A tryptophan on a strand, with a tyrosine and several charged residues nearby, marks the binding site on this target, a cyclophilin TM1367-like domain-containing protein from Rhodospirillales.

Target sequence: MPKVKISVGRVALHVDLLDTPTAQAILAAVPFDSRATTWPGEVYFQAPVRAPLEGDALEVVQSGEIVFRSEGESIIIGYGPTPCSEGSEIRLAARANLWGRTSDDLTALSAVEAGDLVRVEAFDPA

Starting minibinder, 63 residues: GIPPKALLRKSFKAADALKSGSEEAKQVAREMIKMAEEMLKEGPSEDDRQILEMVINELRVRL

The binder faces the target with helices 1 and 3. All structures and effects of substitutions here are inferred from computation, not measured. Each mutant is made from and compared with the baseline, the best design so far. Substitutions always refer to the binder.

## Mutant 1

E58, on helix 3, hydrogen-bonds to target Y44. Is E58N a good or bad idea for binding?

Prediction: Bad. Modelled binding drops sharply, and no reliable pose emerges. Asparagine is shorter and uncharged, so it may not sustain the hydrogen bond.

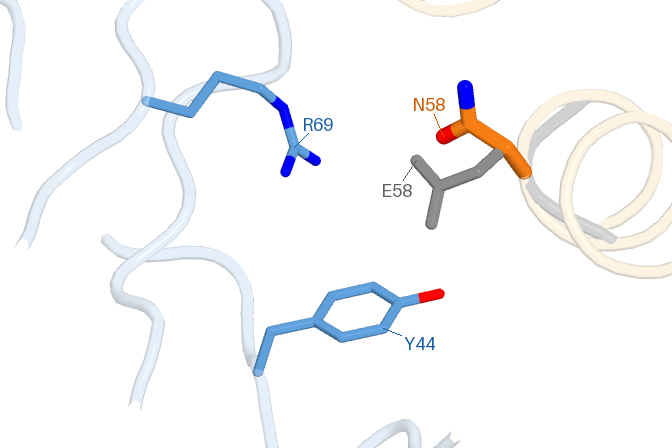
E58N overlaid on the baseline pose near Y44 and R69, with the old side chain gray, the new one orange and target residues blue. In every panel, a dashed line is a polar contact in that particular model; the text follows the consensus of the predictions, so the two can differ.

## Mutant 2

M54, also on helix 3, rests against target W39 and Y44. Does M54V, with E58M at Y44's hydrogen-bond partner, push affinity up or down?

Prediction: Far down, with the binder's placement uncertain. Valine has less reach and methionine is a poor hydrogen-bond acceptor, so either could be responsible.

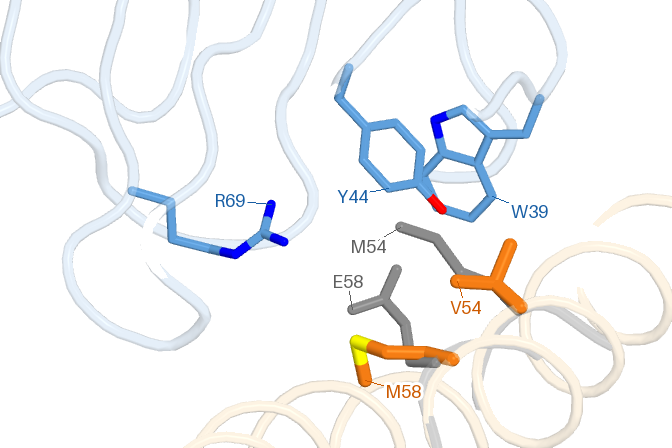
M54V and E58M overlaid on the baseline pose near target W39, Y44 and R69.

## Mutant 3

K5, on helix 1, lies against target loop residue C84. True or false: K5E binds less tightly than the baseline.

Prediction: True, by a wide margin, and no dependable complex forms. The shorter, negative glutamate may suit this loop poorly.

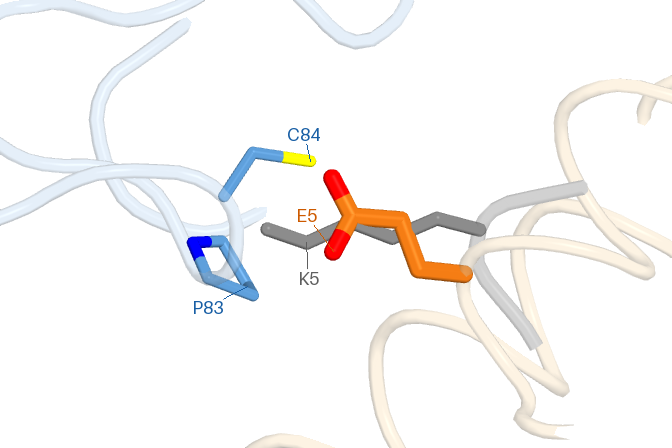
K5E beside target P83 and C84.

## Mutant 4

D16, on helix 1, sits near the like charge of target E73. Does D16L impair binding?

Prediction: Yes, severely, leaving the pose unresolved. Removing a repulsion might be expected to help, so the contacts do not explain this.

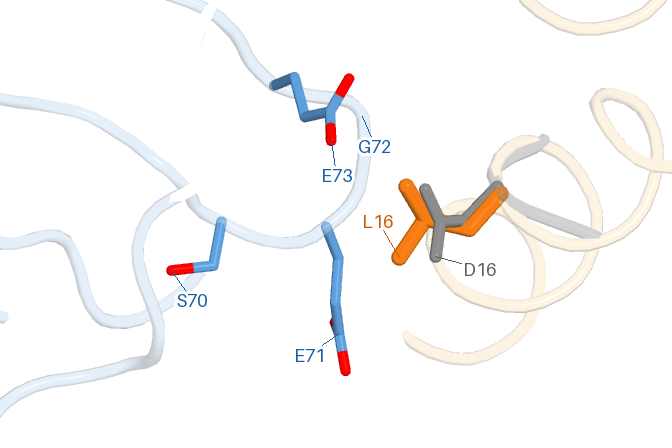
D16L overlaid on the baseline pose near target E71, G72 and E73.

## Mutant 5

K19, on helix 1, forms a salt bridge with target E73, while I51, on helix 3, touches target W39 and P83. Do K19R and I51H together undermine the baseline?

Prediction: Yes, badly, and the binder has no clear placement. Arginine keeps the charge, whereas histidine brings polarity to a nonpolar contact, but this mutant cannot separate them.

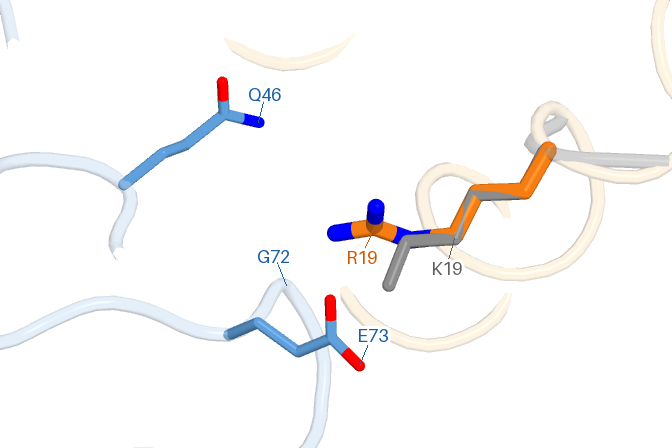
K19R overlaid on the baseline pose near target Q46, G72 and E73.

## Mutant 6

F12, on helix 1, nestles against target R69, E71, A93 and A94. Is F12P a good or bad idea?

Prediction: Bad. Computed binding falls steeply, without a credible pose. Proline removes the aromatic ring and may also distort the helix.

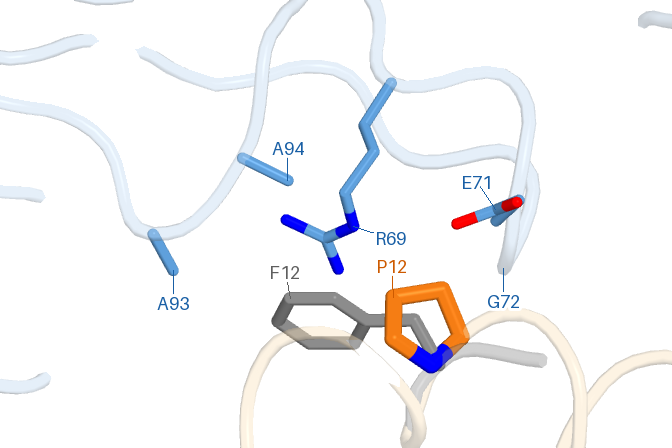
F12P overlaid on the baseline pose near target R69, E71, A93 and A94.

## Mutant 7

K19 pairs with target E73. Does K19R alone move affinity up or down?

Prediction: Up, and this becomes the baseline. R19 keeps the salt bridge and also lies against target R50. Arginines can stack their flat ends despite like charges, which may explain the gain. The result points to I51H as the likely problem in mutant 5.

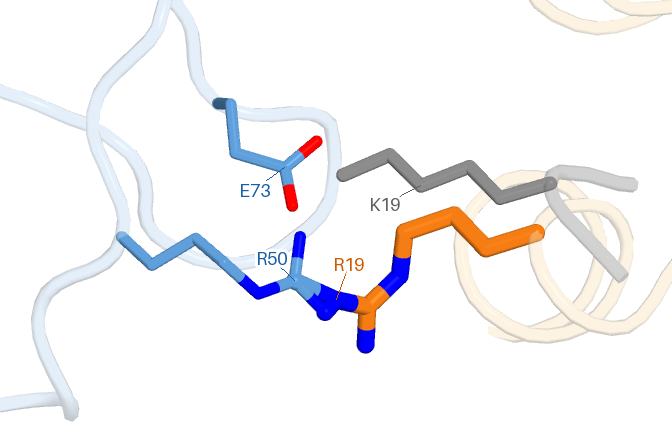
K19R with target R50 and E73.

## Mutant 8

On the baseline's helix 1, R9 forms a salt bridge with target E59 and hydrogen-bonds to the backbone of target A93. K13 pairs with target E71. True or false: R9Y with K13E weakens binding.

Prediction: True, greatly, and no trustworthy pose remains. Both positive charges go, and E13 would face another glutamate, though neither substitution is tested alone.

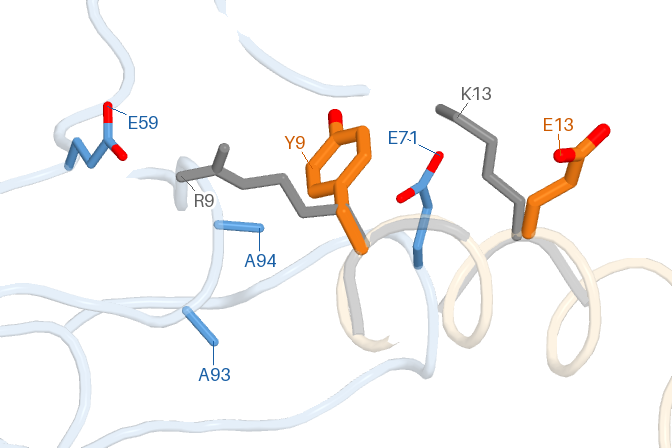
R9Y and K13E overlaid on the baseline pose near target E59, E71, A93 and A94.

## Mutant 9

F12 now contacts target R69, A93 and A94. Does F12M impair binding?

Prediction: Yes, heavily, and the model settles on no firm arrangement. Methionine is hydrophobic, but its flexible chain probably cannot replace a flat ring.

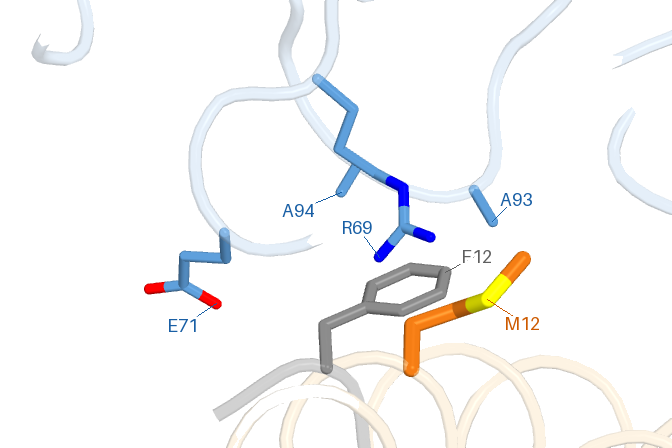
F12M among target R69, E71, A93 and A94.

## Mutant 10

M54 lies across target W39 and Y44. Does M54S undermine the baseline?

Prediction: Yes, modelled binding weakens. S54 still touches W39 and hydrogen-bonds to Y44, but no longer packs against that ring, and binder R19 loses its packing with target R50. The new bond apparently cannot repay the loss of a long side chain.

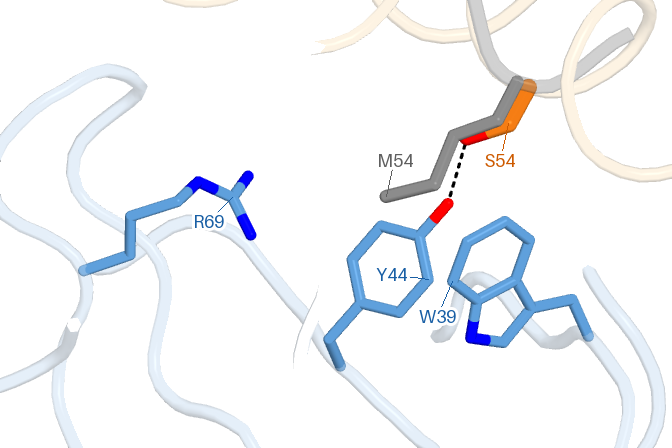
M54S near target W39, Y44 and R69.

## Mutant 11

F12 sits between target R69 and the A93–A94 loop. Is F12L a good or bad idea?

Prediction: Bad. Expected binding plunges, and the pose is in doubt. Leucine favors helices, so the missing ring is a likelier cause than a disturbed backbone.

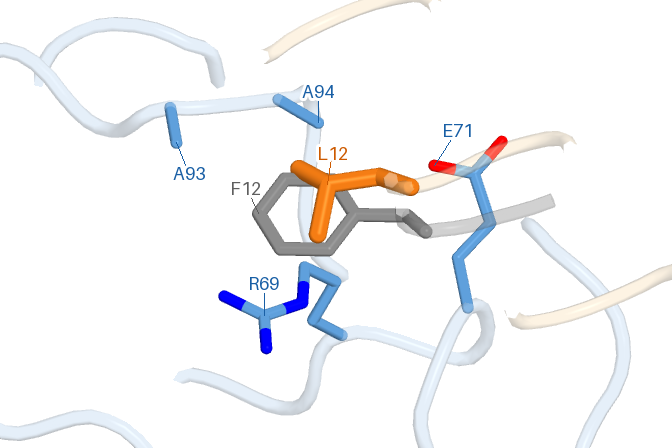
F12L among target R69, E71, A93 and A94.

## Mutant 12

R9 engages target E59 and A93, and F12 meets target R69, A93 and A94. Does R9Q with F12Y push affinity up or down?

Prediction: Steeply down, with no convincing complex. Glutamine gives up the salt bridge, and tyrosine's hydroxyl may crowd the site. Either could account for it.

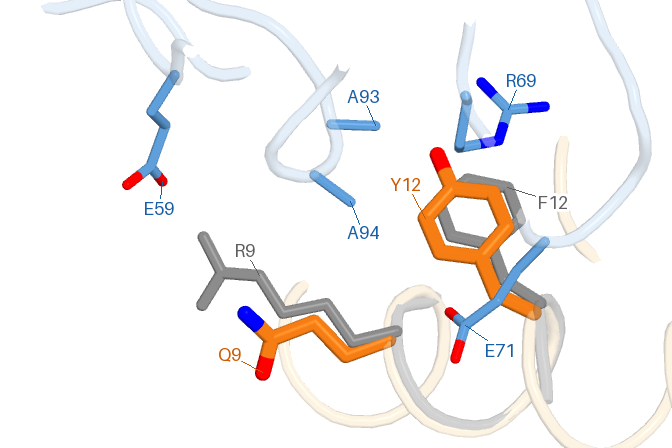
R9Q and F12Y overlaid on the baseline pose near target E59, R69, A93 and A94.

## Mutant 13

L8, on helix 1, touches target W39 and A93. Q50, on helix 3, touches target P40 and P83. True or false: L8I with Q50H binds less tightly than the baseline.

Prediction: False. It is modelled to bind more tightly, and both substitutions carry forward. Each keeps the same partners. Histidine's ring may fit the prolines better, or isoleucine may sit more snugly, but neither can be credited alone.

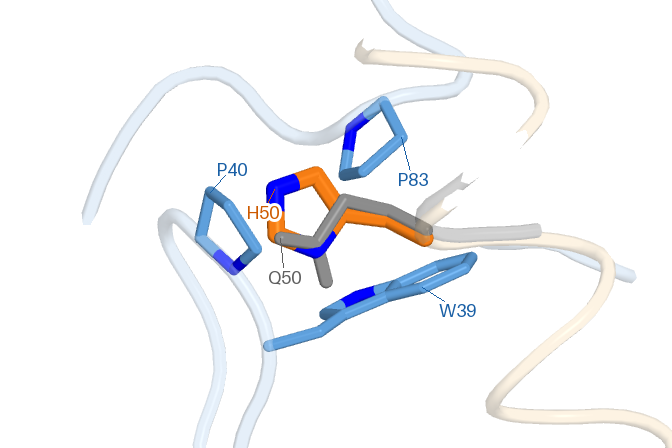
Q50H with target W39, P40 and P83.

## Mutant 14

H50 rests against target P40 and P83. Does H50K impair binding?

Prediction: Yes, drastically, and the binder cannot be placed reliably. These prolines may prefer a neutral, flat-ended group, as in histidine or glutamine, to a charged amine.

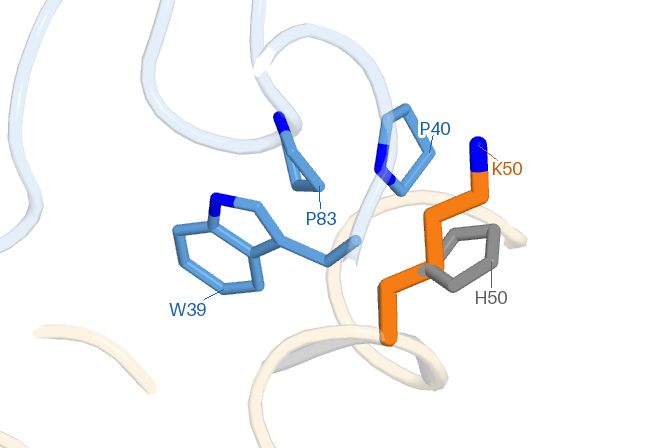
H50K overlaid on the baseline pose near target W39, P40 and P83.

## Mutant 15

I8 contacts target W39 and A93. Does I8V undermine the baseline?

Prediction: No, computed binding roughly keeps pace, and I8 stays. V8 loses W39 and only grazes A93, suggesting that this position tolerates a smaller nonpolar residue.

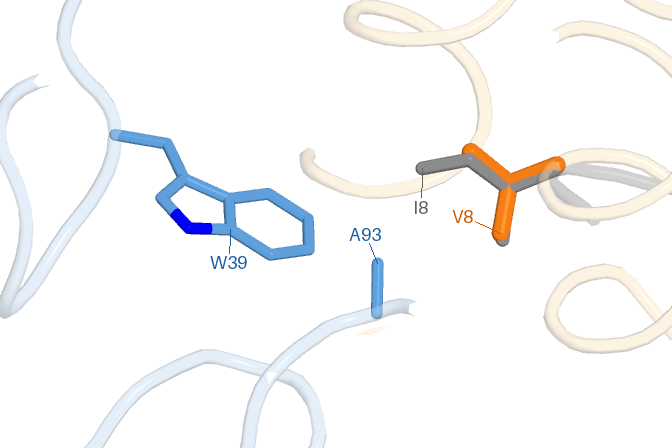
I8V beside target W39 and A93.

## Mutant 16

F12 still adjoins target R69, A93 and A94. Is F12I a good or bad idea?

Prediction: Bad. Modelled affinity is far lower, and the arrangement is uncertain. Isoleucine branches near the backbone and probably cannot cover the surface that the ring does.

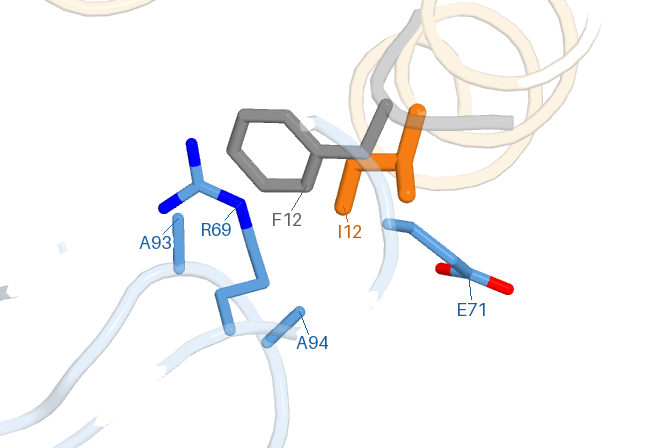
F12I overlaid on the baseline pose near target R69, E71, A93 and A94.

## Mutant 17

I8 leans on target W39 and A93. Does I8E send affinity up or down?

Prediction: Far down, without a dependable pose. Leucine, isoleucine and valine are all nonpolar, whereas glutamate would likely shed water here with no opposite charge to compensate.

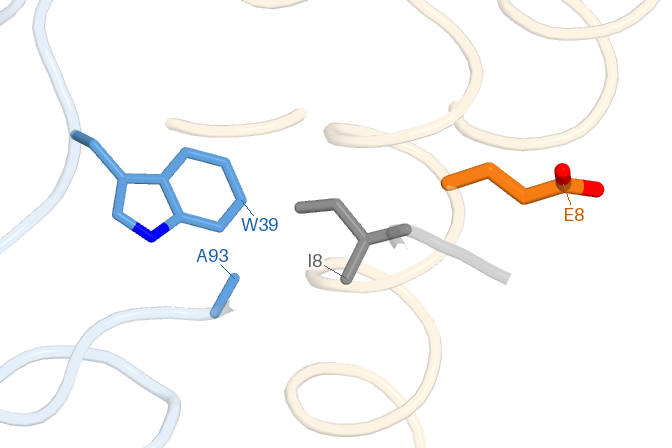
I8E beside target W39 and A93.

## Mutant 18

F12 presents its ring to target R69, A93 and A94. True or false: F12W binds less tightly than the baseline.

Prediction: True, much less, and no secure placement is found. Tryptophan is aromatic but perhaps too large, suggesting that ring size matters too.

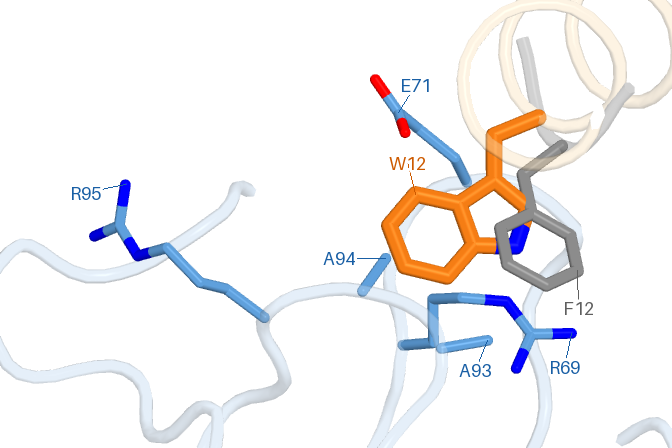
F12W overlaid on the baseline pose near target R69, A93, A94 and R95.

## Mutant 19

M54 spans target W39 and Y44. Does M54R impair binding?

Prediction: No, computed binding improves, and R54 is kept. It retains both ring contacts, hydrogen-bonds to Y44 and forms a salt bridge with target E42, despite the like charge of nearby target R69. Arginine seems to combine methionine's reach with the polar bonding seen for serine.

Elsewhere, binder K5 gains a hydrogen bond to the C84 backbone, and binder D16 is no longer close to E73. Binder R9 trades its bonds to E59 and A93 for packing against A94.

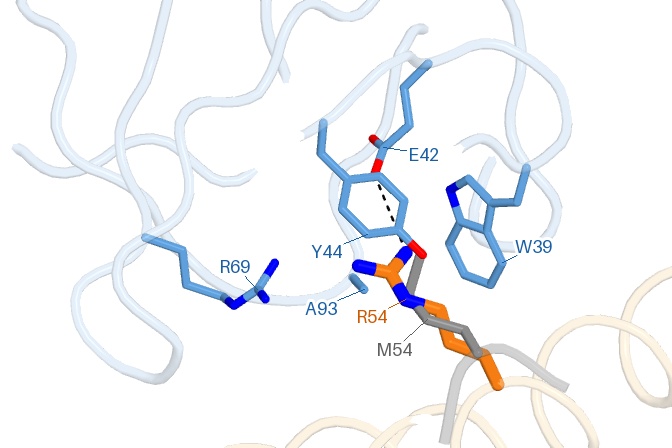
M54R among target W39, E42, Y44, R69 and A93.

## What the target wants

The best design is mutant 19, carrying L8I, K19R, Q50H and M54R. It is predicted to bind far better than the start, with a confidently modelled interface.

Final sequence: GIPPKALIRKSFKAADALRSGSEEAKQVAREMIKMAEEMLKEGPSEDDRHILERVINELRVRL

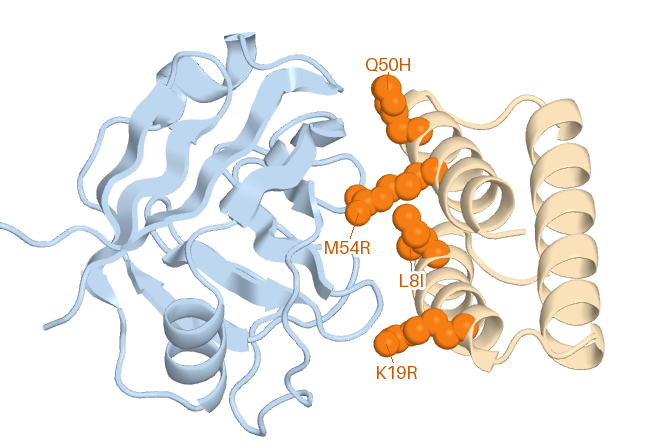
The final complex, with the target pale blue, the binder pale orange and side chains that differ from the start as orange spheres.

The predictions favor a nonpolar center. Binder position 12 wants phenylalanine against target R69, A93 and A94, and every replacement tried alone fares far worse. Around target W39, they favor a small or medium aliphatic residue at binder position 8 and keeping I51. Target P40 and P83 suit histidine at position 50, although its gain comes only alongside L8I.

Around that center, the predictions favor long, positive binder side chains: R54 for target W39, Y44 and E42, R19 for E73, and K5 for the C84 loop. K13, paired with E71, and R9 also look worth keeping, though they are only changed in combinations.

They disfavor glutamate at binder positions 5 and 8, lysine at 50, a short side chain at 54 and probably histidine at 51. D16 and E58 are best left alone too, since replacing either sharply lowers predicted binding in the starting design, even though neither is among the final contacts.